A nanobody against a RelE/ParE family toxin

Consider one isoleucine, sitting on a strand between two arginines and close to helices that mix greasy and acidic side chains. It belongs to our target, a type II toxin-antitoxin system RelE/ParE family toxin from Zoogloeaceae. Every structure and binding outcome here comes from prediction, and none from measurement.

Here is the target: MSTRVAVRITRNFERNLDEIETFLTHADVPDAFDRLLDELSEQVIPTLERHPDIGRDYLMRPTDSIEAQLKREAVIGLLNARDDSGNIREYVLKHYLILYLWLPESLHLLAIRHQRQLAFDLGRADPAS

And here is the starting nanobody: QVQLQESGGGLVQAGGSLRLSCVASGRSISRAQMVWFRQAPGKERKFVAAIFVKYTSYAESVKGRFTISRDNAKNTVHLQMNSLKPEDTAVYYCHSDGSYDDGDYWGKGTQVTVSS

Folding the sequences together gives this model.
């Protein structure tokens, strides 16, 4: 039975979107960013509201770089500091990965990266960078 | 720092309309999730409507009567409320999510009173 959750957009996710826009503009494909925003609005958010368990487990997946391992450890530290019992998952798109935290009544979009990036950028200007 | 200021509330007869505005400062709302909540006296705050880019969602009790929209140039979010009912009477709050581990941002609210 699906759990209905409120999807929340974090400021770090917003910052990641700005960085992706800059990247796509420099690569001379700004229309790709508009397509990403449409995909988030029309597919990703509605899907996650109804099926928050659809993403793949983030913490149990192998990492492919030291940077990715360090970012994973920062996520684990954040969860432990807040004593949350949530589930960290990745929602996979054709060109992007979305990191989200699933809690009993809410779901937080934490970060988004292009698939060419090595790891999610969780840089909240905090010391865990 | 982020500040949210609501306006547009007032007294209106049932069946009437009001348009609420929420002006944000200290943050662009173009990629933010902006939310309206409302709180009737003695009750908990309840979700009314949300907007993120093109995605909008509404509480069942207001679907078809309320419309949320955004004006990025003015950094403002609106709630158009039509076919108002006495049960819509509440203080309406504009809300913007912070980071996962930071607090949320709330306006001071604007009173909407719907008389029968």
């Amino acid at each position: 039975m699906s759990t209905r959750v409120a999807v929340r957009i974090t400021r770090n996710f917003e910052r990641n979107l700005d960085e992706i826009e800059t990247f796509l503009t420099h690569a001379d494909v700004p229309d790709a960013f508009d397509r990403l925003l449409d995909e988030l609005s029309e597919q990703v958010i509605p899907t996650l509201e109804r099926h928050p368990d659809i993403g793949r487990d983030y913490l149990m997946r192998p990492t492919d770089s030291i940077e990715a391992q360090l970012k994973r450890e920062a996520v684990i530290g954040l969860l432990n500091a807040r004593d949350d019992s949530g589930n960290i998952r990745e929602y996979v798109l054709k060109h992007y990965l979305i990191l989200y935290l699933w809690l009993p009544e809410s779901l937080h979009l934490l970060a988004i990266r292009h698939q060419r990036q090595l790891a999610f950028d969780l840089g909240r200007a905090d010391p865990a960078s | 720092q982020v500040q949210l200021q609501e306006s547009g509330g007032g007294l209106v007869q049932a069946g009437g309309s009001l348009r609420l505005s929420c002006v944000a400062s200290g943050r662009s709302i173009s990629r933010a999730q902006m939310v309206w909540f409302r709180q009737a006296p003695g009750k908990e705050r309840k979700f009314v409507a949300a907007i993120f880019v093109k995605y909008t969602s509404y509480a069942e009790s207001v679907k078809g009567r309320f419309t949320i929209s955004r004006d990025n140039a003015k950094n403002t979010v609106h709630l158009q409320m039509n076919s108002l009912k006495p049960e819509d009477t509440a203080v309406y709050y504009c809300h913007s999510d912070g980071s996962y581990d930071d607090g949320d941002y709330w306006g001071k609210g604007t009173q909407v009173t719907v008389s029968s």

Numbering runs sequentially along each chain, with no antibody scheme. That isoleucine is the target's Ile9, and the binder's Phe52, in CDR2, rests against it. CDR1 reaches the acidic helix beyond, while CDR3 meets the target's Arg8 and Arg11. All mutations are in the binder, and each candidate is compared with the best design so far, the reference.

We begin with V53Y, which our calculations indicate is neutral toward complex formation. Valine and tyrosine both lean on the target's Leu37, so the ring finds no new partner, although the binder's Lys54 gains a salt bridge to Glu42. The starting design remains the reference.

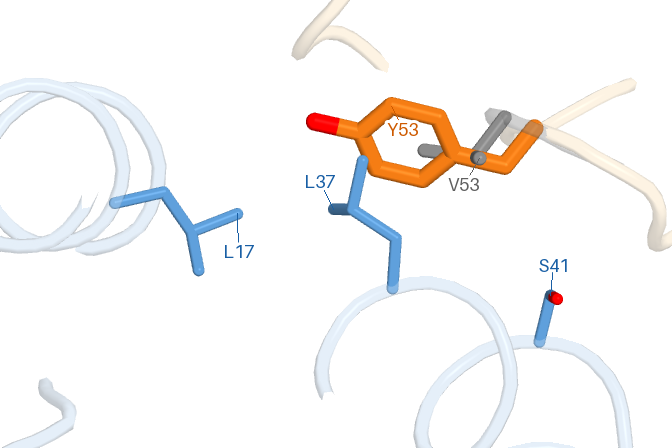
V53Y beside target Leu17, Leu37 and Ser41, with the old side chain gray, the new one orange and target residues blue. The close-ups each come from a single predicted structure, whose polar contacts are dashed; only those that persist from model to model count as bonds in the text.

The candidate bearing R27W, Y55Q and Y100T is predicted to engage the target far less tightly, and has no reliable pose. In the reference, Arg27 pairs with the target's Glu14, Tyr55 covers Ile45 and Pro46, and Tyr100 lies against Leu78 and Leu110. With all three loops changed, we cannot assign blame.

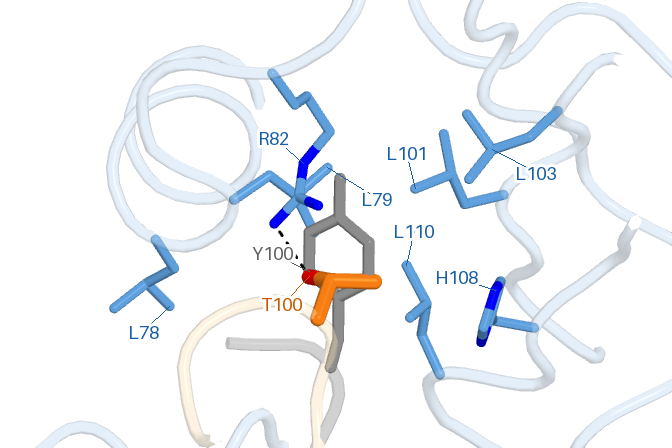
Y100T near target Leu78, Arg82, Leu101 and Leu110.

F52M, D101Q and D104Y together produce far looser predicted binding, again without a trustworthy pose. They remove the ring that touches the target's Ile9, Leu17, Leu40 and Ile45, along with CDR3's salt bridges to Arg124 and Arg8. Any of these losses could matter.

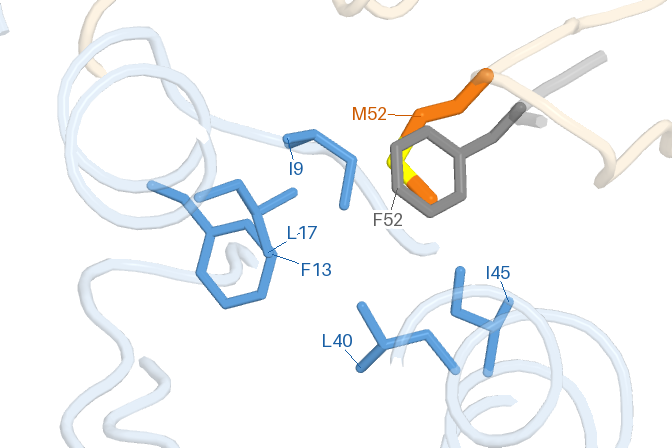
F52M among target Ile9, Leu17, Leu40 and Ile45.

Our calculations indicate that F52S, S57G and Y100R strongly disfavor complex formation, and the binder cannot be placed with confidence. Ser57 only grazes the target's Glu49, so the likelier trouble is swapping two well-packed rings for a small hydroxyl and a positive charge.

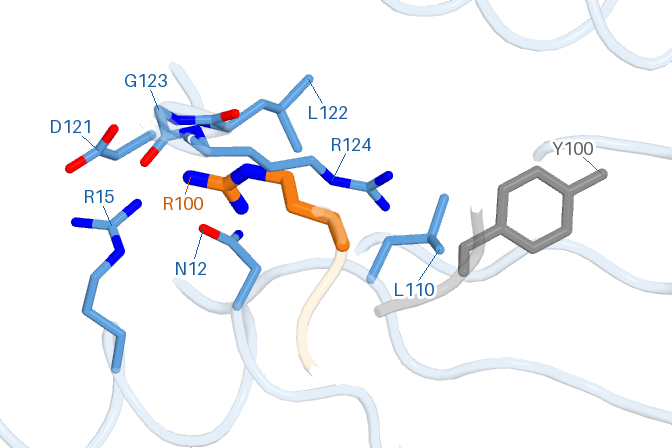
Y100R laid onto the earlier design's pose, near target Arg15, Leu110 and Arg124.

With Y55V alone, the binder is expected to hold the target far less tightly. Tyr55 spreads over the target's Ser41, Ile45 and Pro46 and hydrogen bonds to Glu49. The mutant has no dependable pose, but we can infer that valine is too short for that surface, and it lacks the hydroxyl.

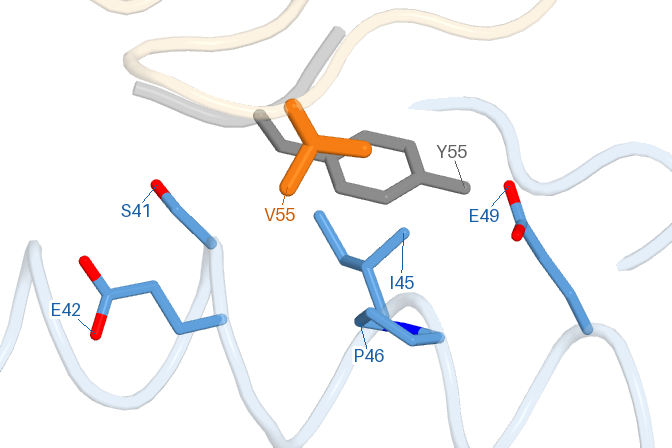
Y55V facing target Ser41, Ile45, Pro46 and Glu49.

K54F with D101V produces looser predicted binding and an uncertain pose. Lys54 forms a salt bridge with the target's Asp38, and Asp101 forms one with Arg124. Hydrophobic replacements can make neither, which may explain the decline.

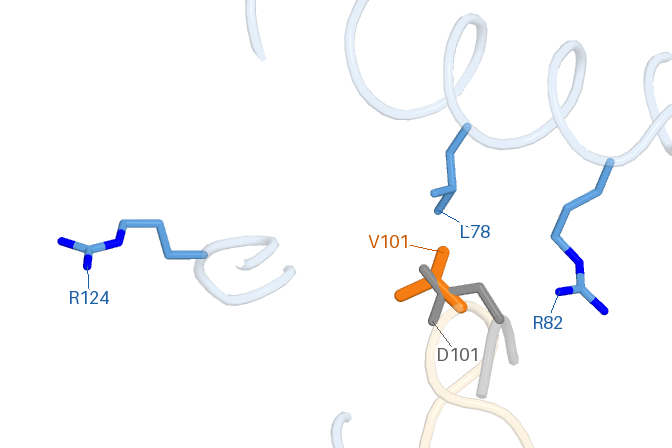
D101V near target Leu78, Arg82 and Arg124.

By our calculations, R31S, S57V and S99T strongly disfavor the complex, and no convincing pose emerges. The two original serines hardly touch the target, whereas Arg31 pairs with its Asp18 and Glu21 and rests on Phe33. Shortening that side chain is the natural suspect, though it is not tested alone.

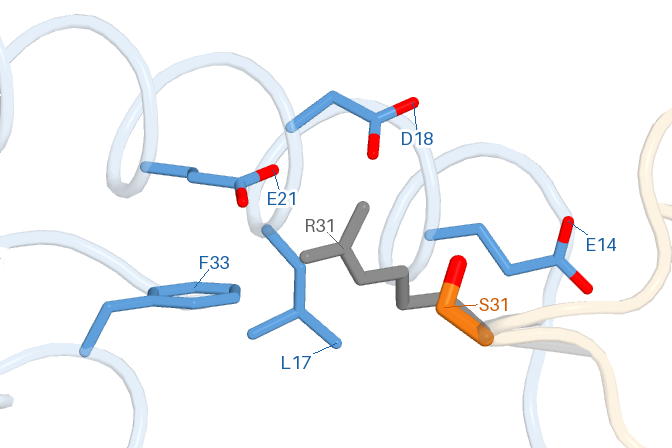
R31S laid onto the earlier design's pose, near target Asp18, Glu21 and Phe33.

The binder bearing R27Y is modelled to engage about as tightly as the reference. Tyrosine still lies against the target's Arg11, now without the like charge, and trades the Glu14 salt bridge for a hydrogen bond. Meanwhile, CDR3 loses salt bridges to Arg8 and Arg124. Gains and losses may cancel, and we keep Arg27.

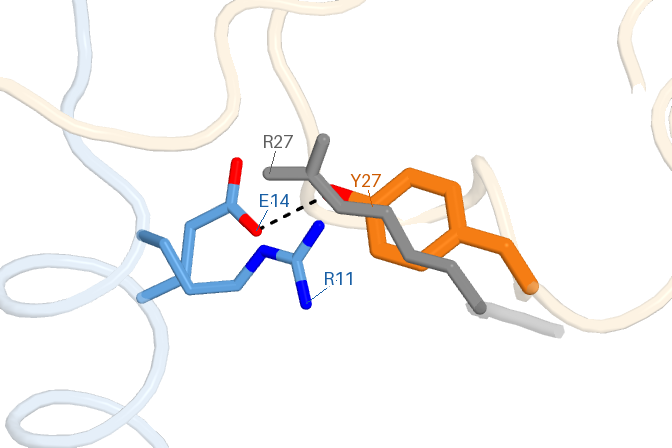
R27Y beside target Arg11 and Glu14.

R31Y with Y100E produces tighter predicted binding, and both mutations enter the reference. Tyr31 replaces arginine's salt bridges with hydrogen bonds to the same target residues, Asp18 and Glu21, and extends the packing from Phe33 to Leu17 and Leu37. A ring with a polar tip suits such a mixed surface. Glu100 gives up tyrosine's contacts and merely brushes the target's Arg124. The contacts point toward Tyr31, but neither mutation is isolated.

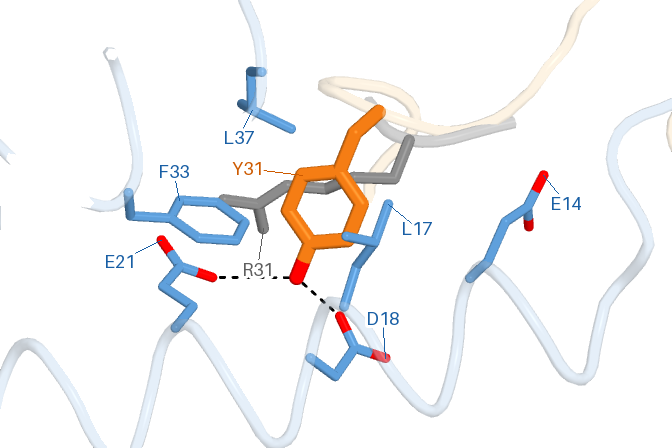
R31Y among target Leu17, Asp18, Glu21, Phe33 and Leu37.

Our calculations indicate that K54R disfavors complex formation, so lysine stays. Arginine keeps the salt bridges to the target's Asp38 and Glu42, but the packing on Glu42 and the backbone hydrogen bond to Ser41 disappear, as does the bridge from the binder's Asp97 to Arg8. In this setting, the bulkier group may fit less comfortably.

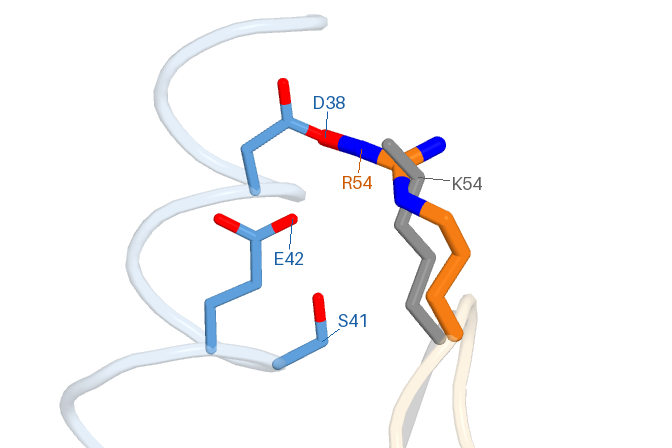
K54R facing target Asp38, Ser41 and Glu42.

The binder bearing D97A is predicted to engage more tightly, and it becomes the reference. This CDR3 mutation gives up a salt bridge with the target's Arg8 for an alanine that only skims Ile9 and Arg11. The contacts do not explain the gain. Perhaps the charge costs more to strip of water than its bridge repays.

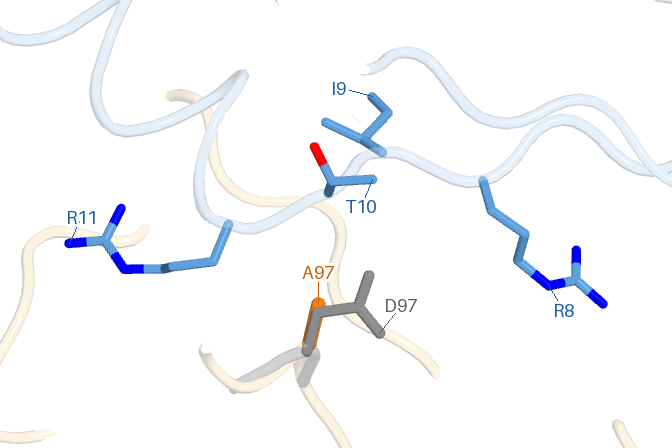
D97A beside target Arg8, Ile9 and Arg11.

Q33P, F52L and Y55R produce far looser computed binding, with no credible pose. Gln33 hydrogen bonds to the target's backbone at Val7 and Ile9, which proline cannot do. Both CDR2 rings that touch the target's Ile45 also go, so the causes are entangled.

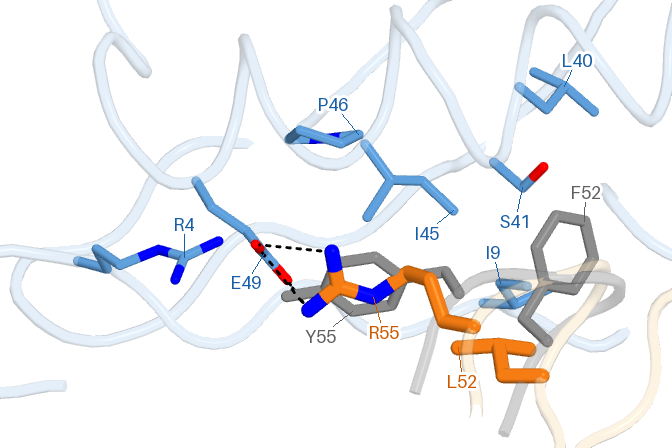
Y55R and F52L near target Ile9, Leu40, Ile45 and Glu49.

In our calculations, V53I disfavors the complex. Isoleucine touches the target's Leu37 and Ser41 just as valine does, but the binder's Phe52 loses contact with Ser41 and Lys54 stops packing against Glu42. Since tyrosine is tolerated here in the starting design, size alone is a poor explanation, and this particular branched shape may nudge the loop.

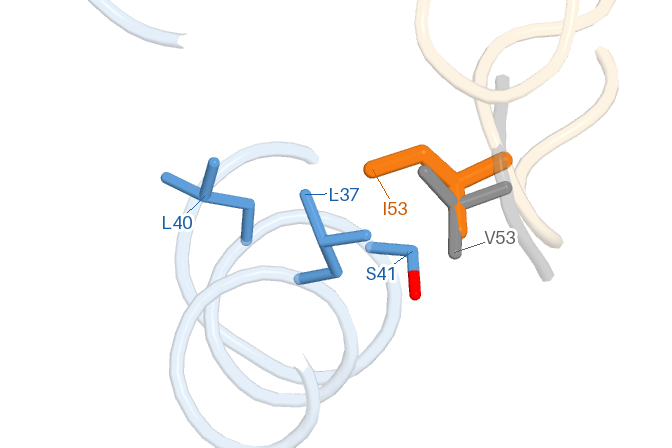
V53I against target Leu37, Leu40 and Ser41.

The candidate carrying Y31L, V53L and G98L is expected to bind far less tightly, and its pose is unresolved. Leu31 cannot make tyrosine's hydrogen bonds to the target's Asp18 and Glu21, Leu53 changes the shape against Leu37, and Leu98 adds bulk near Arg11. We cannot separate these effects.

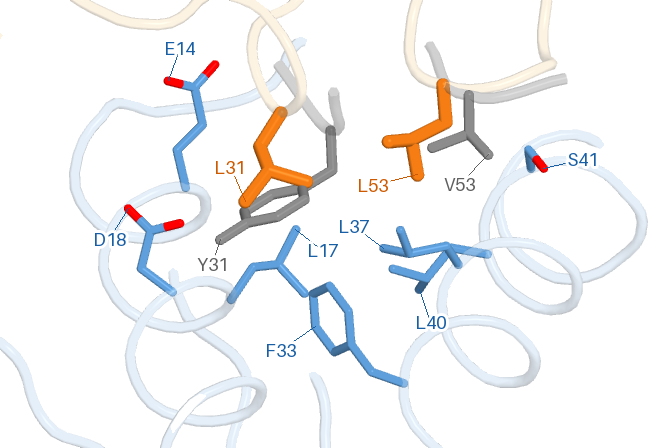
Y31L and V53L near target Leu17, Asp18, Phe33 and Leu37.

F52I by itself produces far looser predicted binding. Isoleucine still reaches the target's Ile9 and Ile45, but lets go of Leu17, Leu40 and Ser41. The binder's Tyr31 also loses its hydrogen bond to Asp18, and Gln33 loses one to the Ile9 backbone. With these neighbors, the smaller side chain apparently underfills the site.

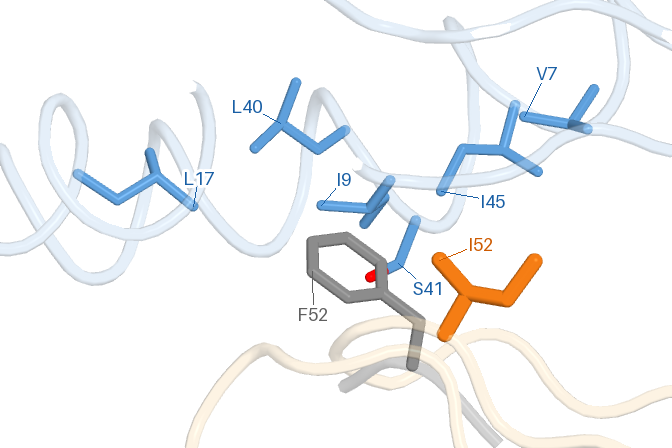
F52I among target Ile9, Leu17, Leu40 and Ile45.

Our calculations indicate that Y55I strongly disfavors complex formation, leaving no pose we can trust. Like valine, isoleucine offers neither a flat face for the target's Ile45 and Pro46 nor a hydrogen bond for Glu49. Hydrophobicity alone seems insufficient here.

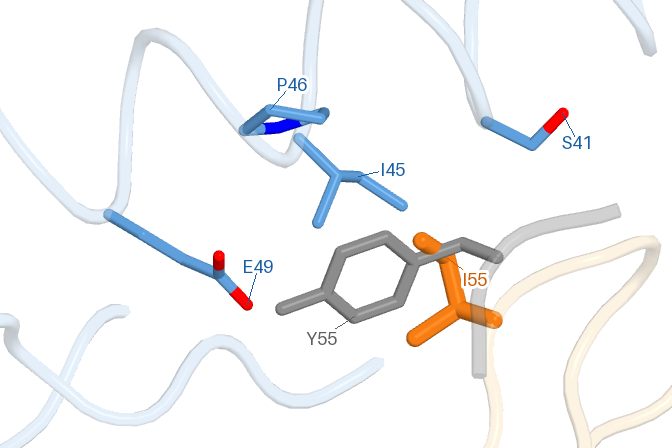
Y55I facing target Ser41, Ile45, Pro46 and Glu49.

The binder bearing F52I, K54R and E100I is predicted to engage more tightly than the reference, and all three mutations are kept. The pose shifts. Ile52 now lies along the target's strand at Val7, Arg8 and Ile9 while still touching Ile45. Arg54 bridges Asp34 and Asp38 and rests on Leu37. Ile100 packs against His108 and Leu110, where glutamate touched only Ala125. The binder's Tyr31 gives up its hydrogen bonds to Asp18 and Glu21. Notice that F52I and K54R each do harm alone. They presumably suit the shifted arrangement, but we cannot credit any single mutation.

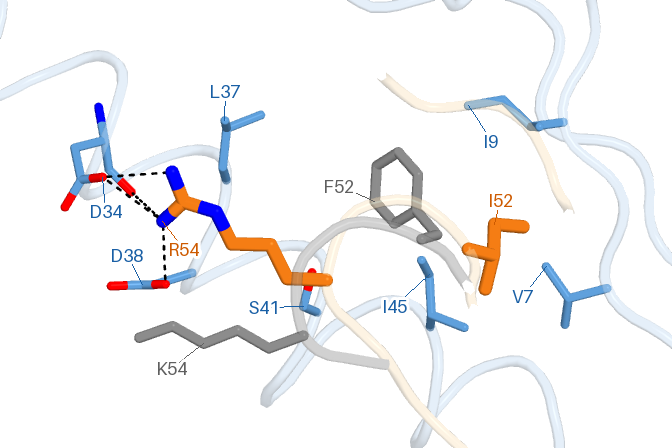
F52I and K54R with target Val7, Ile9, Asp34, Leu37, Asp38 and Ile45.

That candidate is our best overall, with a confidently modelled interface and far better predicted binding than the start. It carries R31Y, F52I, K54R, D97A and Y100I.

Its sequence is: QVQLQESGGGLVQAGGSLRLSCVASGRSISYAQMVWFRQAPGKERKFVAAIIVRYTSYAESVKGRFTISRDNAKNTVHLQMNSLKPEDTAVYYCHSAGSIDDGDYWGKGTQVTVSS

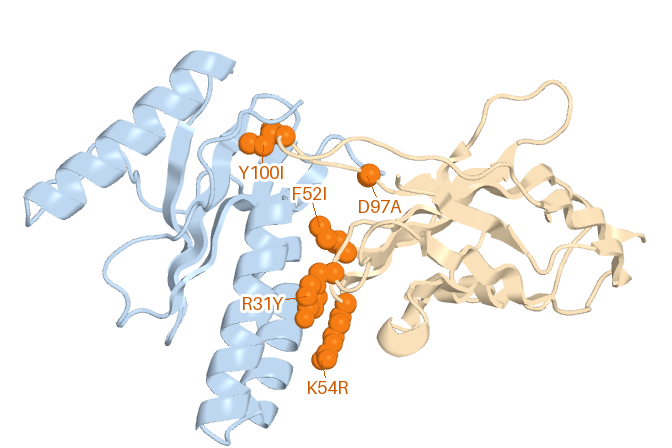
The whole final complex, with the target pale blue, the binder pale orange and side chains that differ from the start as orange spheres.

So what does this target want? The predictions favor a hydrophobic center with polar partners around it. Binder position 55 needs tyrosine, among the residues tried, to cover the target's Ile45 and Pro46 and reach Glu49. Position 31 does well with tyrosine against the target's Leu17, Phe33 and Leu37, and position 53 with valine on Leu37. Position 54 suits a positive charge facing the target's Asp38, while position 97 prefers alanine to aspartate.

At position 52, the predictions favor a hydrophobic side chain between the target's Ile9 and Ile45. That means phenylalanine alongside Lys54, or isoleucine when Arg54 and Ile100 accompany it and CDR3 settles against the target's His108 and Leu110. They argue against aliphatic replacements for Tyr55, against isoleucine at 53, and against making F52I or K54R alone.